# Fitting an antibody Fv to a Bacteroidota ATPase

This site on a Bacteroidota ATPase mixes two kinds of chemistry. Lysines and glutamates need polar partners, while a methionine, an alanine and cysteines offer surface for close packing. A binder has to accommodate both within a small area.

The target sequence, possibly a single domain of the protein: MKFNFKKVTTLAIALFAISSIKAQSAEITDSVLVNGNCGMCKSAIEKSAKEAGASYASWDKKTKVLNLKFDPATTSQEQIEKKVAARGYDTQNFKATDEAYEKLSACCHYDRKSTIFEKQ

The starting Fv: VH: QVQLVQSGAEVKKPGASVKVSCKASGYTFTDYVIHWVRQAPGQRLEWMGDISPDTGGTGYNQKFKGRVTITRDTSASTAYMELSSLRSEDTAVYYCARWDDTYIDSWGQGTLVTVSS VL: DIVMTQSPLSLPVTPGEPASISCRSRQSLLVSDGDSLLAWYLQKPGQSPQLLIYKASNRFSGVPDRFSGSGSGTDFTLKISRVEAEDVGVYYCFQSYDPPPTFGGGTKLEIK

Every structure here is a model, and every binding outcome is a prediction drawn from those models rather than a measurement.

Binder residues carry HC or LC for heavy or light chain, and unlabelled residues belong to the target. Numbering runs sequentially along each chain, not by an antibody scheme. Each variant is built on and compared with the template, the best design so far.

## CDR-L1, CDR-H2 and the target's lysines

LC D33T, in CDR-L1, is expected to reduce affinity sharply. LC Asp33 packs against Lys42, whereas the threonine variant yields no reliable model of the complex. A short acidic side chain plausibly suits this lysine better than a neutral, branched one, but there are no new contacts to check that against.

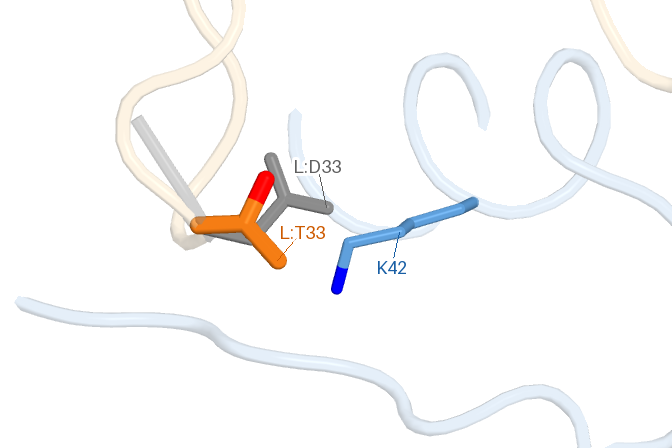
LC D33T beside Lys42, with the old side chain in gray, the new one in orange and target residues in blue. Throughout, dashed lines are the polar contacts of just the one model drawn; the description keeps to bonds found in a majority of the models.

HC T58I + LC D33A ranks worse. In CDR-H2, HC Thr58 only grazes Glu102, Leu104, Ala106 and His109, while HC Ile58 makes a backbone hydrogen bond to His109. LC Ala33 loses contact with Lys42. That loss may outweigh the new bond, though the pairing leaves this open.

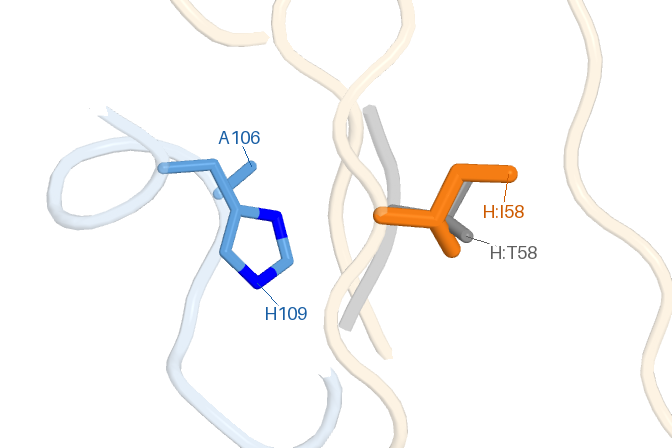
HC T58I near Ala106 and His109.

LC D33E + LC D98R also ranks worse. LC Glu33 gains a salt bridge to Lys42 and a hydrogen bond to Ser58, but brings its charge close to Glu46. In CDR-L3, LC Asp98 forms salt bridges with Lys47 and Arg87; arginine replaces them with a positive charge beside Lys47. The hydrogen bond from LC Gln27 to Lys47 disappears too. Repulsion at either position could explain the result.

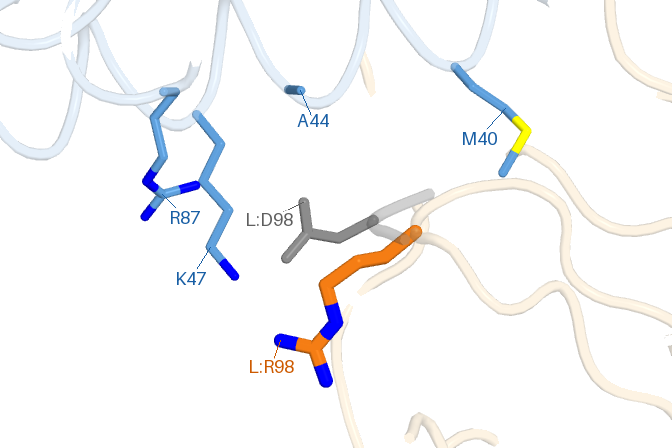
LC D98R with Met40, Ala44, Lys47 and Arg87.

HC T58F + LC D98G is expected to reduce affinity. HC Phe58, despite its size, still only brushes the target. LC Gly98 gives up the salt bridges, the likelier cost, and packing on Met40 passes from LC Pro99 to LC Pro101. The starting design remains the template.

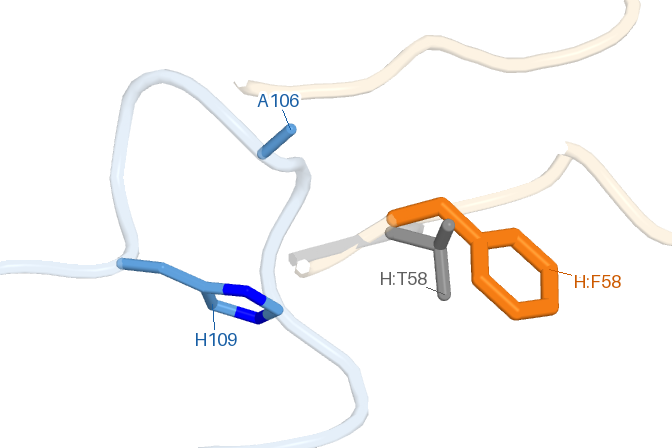
HC T58F beside Ala106 and His109.

## CDR-L3 and CDR-H3 around Gly39 and Met40

LC P99W is expected to enhance affinity and becomes the template. In this CDR-L3 position, proline packs only on Met40. Tryptophan keeps that contact and reaches Ser105, Cys107 and Cys108. Its broad ring probably covers more of this uncharged, sulfur-rich surface, and because the mutation comes alone, the gain can be assigned to it.

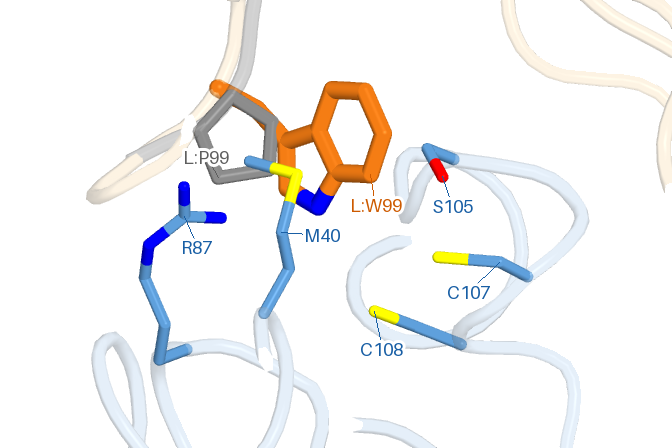
LC P99W with Met40, Arg87, Ser105, Cys107 and Cys108.

HC T102I + LC S96D ranks worse. HC Thr102, in CDR-H3, rests on Gly39, and isoleucine loses that fit. LC Ser96, in CDR-L3, packs on Met40, while aspartate only skims Met40 and Ser43. A carboxylate is likely a poor neighbour for methionine. Contacts also change elsewhere, including the loss of LC Asp33 packing on Lys42, so the cause is hard to place.

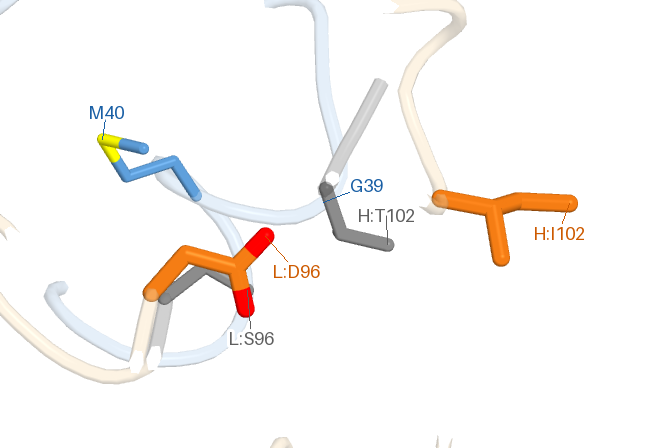
LC S96D and HC T102I near Gly39 and Met40.

LC S96G + LC D98E ranks better, and both mutations join the template. LC Gly96 hardly touches Met40. LC Glu98 keeps the salt bridge to Lys47 but not the one to Arg87, and LC Tyr97 stops packing on Lys47. These losses do not explain a gain. Glycine's flexibility or glutamate's reach might help the loop settle, but neither is tested alone.

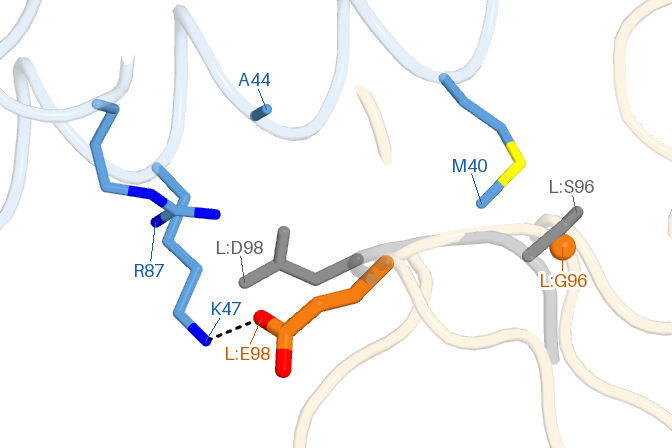
LC S96G and LC D98E with Met40, Ala44, Lys47 and Arg87.

## The heavy-chain loops and their light-chain neighbours

HC G57F, in CDR-H2, ranks about level with the template and is not kept. Glycine lies loosely against Ala106 and His109, and phenylalanine packs on His109. An added contact does not always bring a predicted benefit.

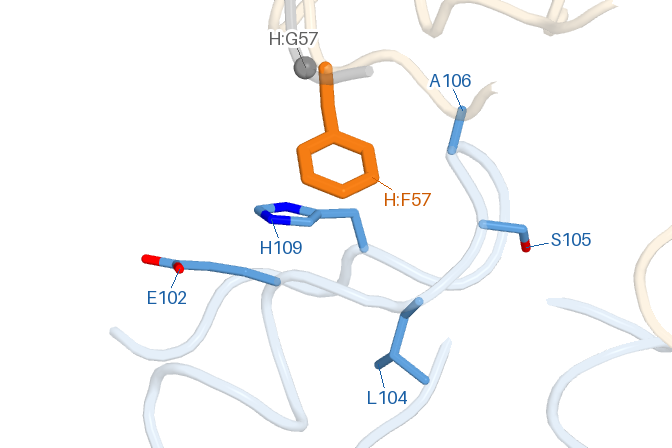
HC G57F with Glu102, Leu104, Ser105, Ala106 and His109.

HC D101H + LC W99L ranks far worse. HC Asp101, in CDR-H3, hydrogen-bonds to the Gly39 backbone and forms a salt bridge with Lys61. Histidine manages only a hydrogen bond to Lys61. LC Leu99 still packs on Met40 and Ser105, as tryptophan does in this template. The contacts therefore point to the lost carboxylate, although leucine's smaller surface may contribute.

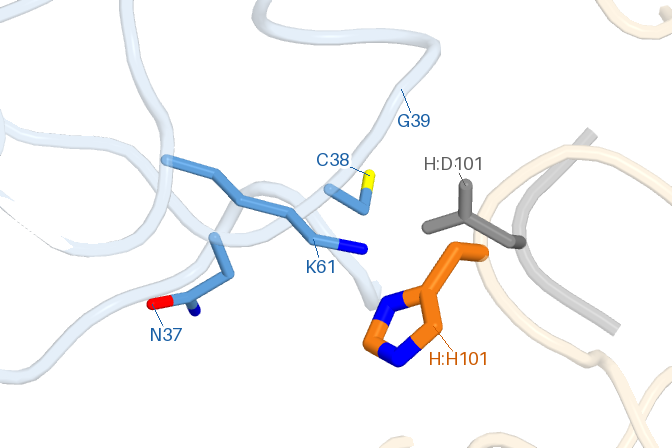
HC D101H with Asn37, Cys38, Gly39 and Lys61.

HC V33E + LC W99A is expected to reduce affinity. In CDR-H1, HC Val33 packs on Cys107; glutamate packs on both Ala106 and Cys107 and hydrogen-bonds to the latter's backbone. LC Ala99, however, scarcely reaches Met40 and Ser105. Losing the ring is a plausible cause, as is placing a charge against a nonpolar patch.

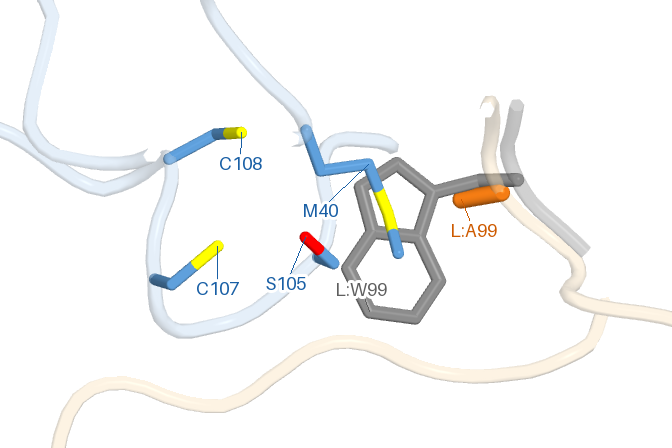
LC W99A with Met40, Ser105, Cys107 and Cys108.

With HC T102G + LC G96Y, the design ranks worse. HC Gly102 loses the packing on Gly39, as isoleucine did, which suggests that threonine's size and shape suit the spot. LC Tyr96 adds bulk yet touches Met40 as lightly as glycine does.

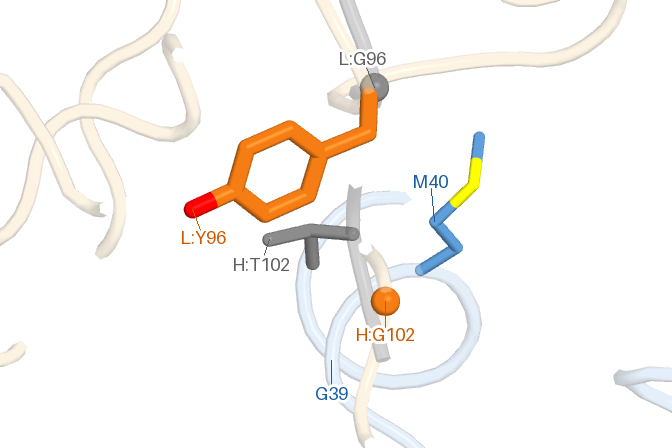
HC T102G and LC G96Y near Gly39 and Met40.

HC I34M, in CDR-H1, leaves predicted affinity essentially unchanged and is set aside. Neither side chain makes steady contact with the target. HC Trp99, in CDR-H3, picks up packing on Cys107 without evident benefit.

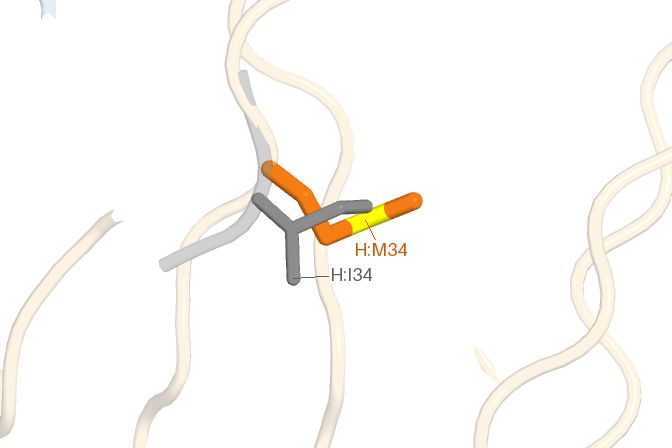
HC I34M, with no target residue close enough to be drawn.

## CDR-H2 along Glu102 to His109

HC D50E + HC G57F is expected to enhance affinity and becomes the template. HC Glu50 preserves aspartate's packing on Ala106 and its hydrogen bond to that residue's backbone, and also packs on Ser105. HC Phe57 turns glycine's light touch into packing on Glu102, Ala106 and His109. Since HC G57F alone was neutral on the same template, HC Glu50 appears to matter, either by itself or by helping to seat the ring.

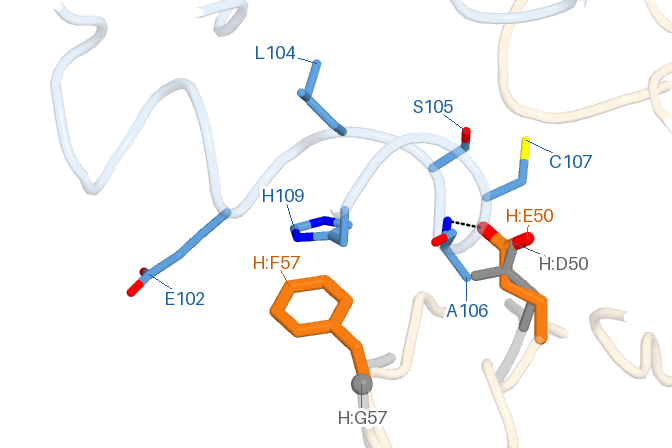
HC D50E and HC G57F with Glu102, Leu104, Ser105, Ala106, Cys107 and His109.

HC F57L + LC V31A ranks far worse. HC Leu57 loses the ring's packing and only grazes Cys107. In CDR-L1, LC Val31 packs on Lys42 and Ser43, whereas alanine holds neither. The binder shifts on the target, and LC Ser32 loses its backbone hydrogen bond to Glu46. Trimming both side chains may leave too little to hold the orientation.

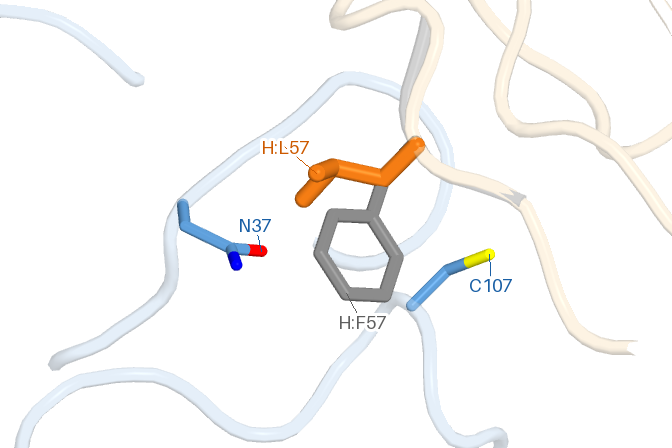
HC F57L near Asn37 and Cys107, with the old binder laid onto the new pose.

HC F57Y + LC L37M ranks about the same, so the template stays. HC Tyr57 retains packing on His109 but not on Glu102 or Ala106. In CDR-L1, LC Leu37 brushes Gly39 and Ser43, and methionine brushes only Ser43. Either aromatic ring seems acceptable at HC position 57.

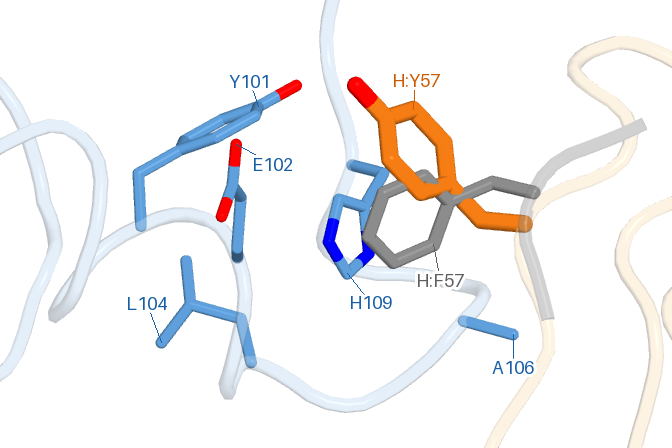
HC F57Y with Tyr101, Glu102, Leu104, Ala106 and His109.

## The assembled interface

The best design carries HC D50E + HC G57F + LC S96G + LC D98E + LC P99W. It ranks far better than the starting Fv, and its interface is predicted with confidence.

Its sequence: VH: QVQLVQSGAEVKKPGASVKVSCKASGYTFTDYVIHWVRQAPGQRLEWMGEISPDTGFTGYNQKFKGRVTITRDTSASTAYMELSSLRSEDTAVYYCARWDDTYIDSWGQGTLVTVSS VL: DIVMTQSPLSLPVTPGEPASISCRSRQSLLVSDGDSLLAWYLQKPGQSPQLLIYKASNRFSGVPDRFSGSGSGTDFTLKISRVEAEDVGVYYCFQGYEWPPTFGGGTKLEIK

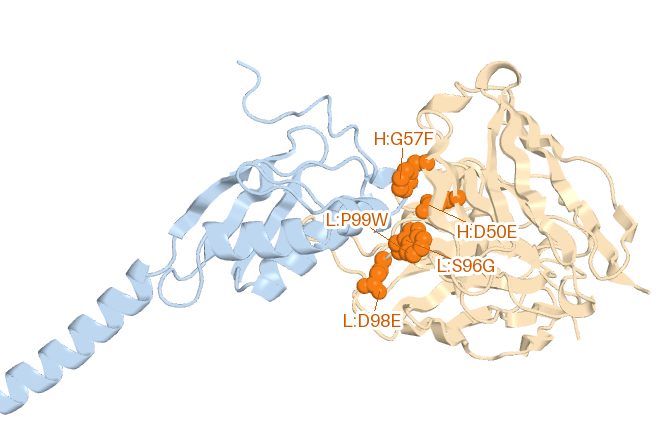
The whole final complex, with the target in pale blue, the binder in pale orange and side chains that differ from the start as orange spheres.

The predictions favor acidic partners for the target's lysines: LC Asp33 against Lys42, LC Glu98 at Lys47, and HC Asp101 at Lys61 and the Gly39 backbone. Around them, LC Val31 packs on Lys42 and Ser43, while LC Ser32, LC Tyr97 and LC Gln27 hydrogen-bond along the helix from Lys42 to Lys47.

For packing, they favor a large ring at LC position 99 over Met40 and Ser105, and HC Glu50 at Ala106 together with an aromatic HC residue 57 against His109. HC Trp99 and HC Val33 complete the cover of Met40, Ala106 and Cys107. HC Thr102 fits against Gly39, and LC position 96 seems best kept small.

The predictions argue against removing or reversing the acids that face the lysines, replacing LC Asp33, shrinking LC Trp99 or LC Val31, and putting charge or bulk at LC position 96. Most of these cautions rest on paired mutations, so they are less certain than the single-mutation evidence for LC Asp33 over threonine and LC Trp99 over proline.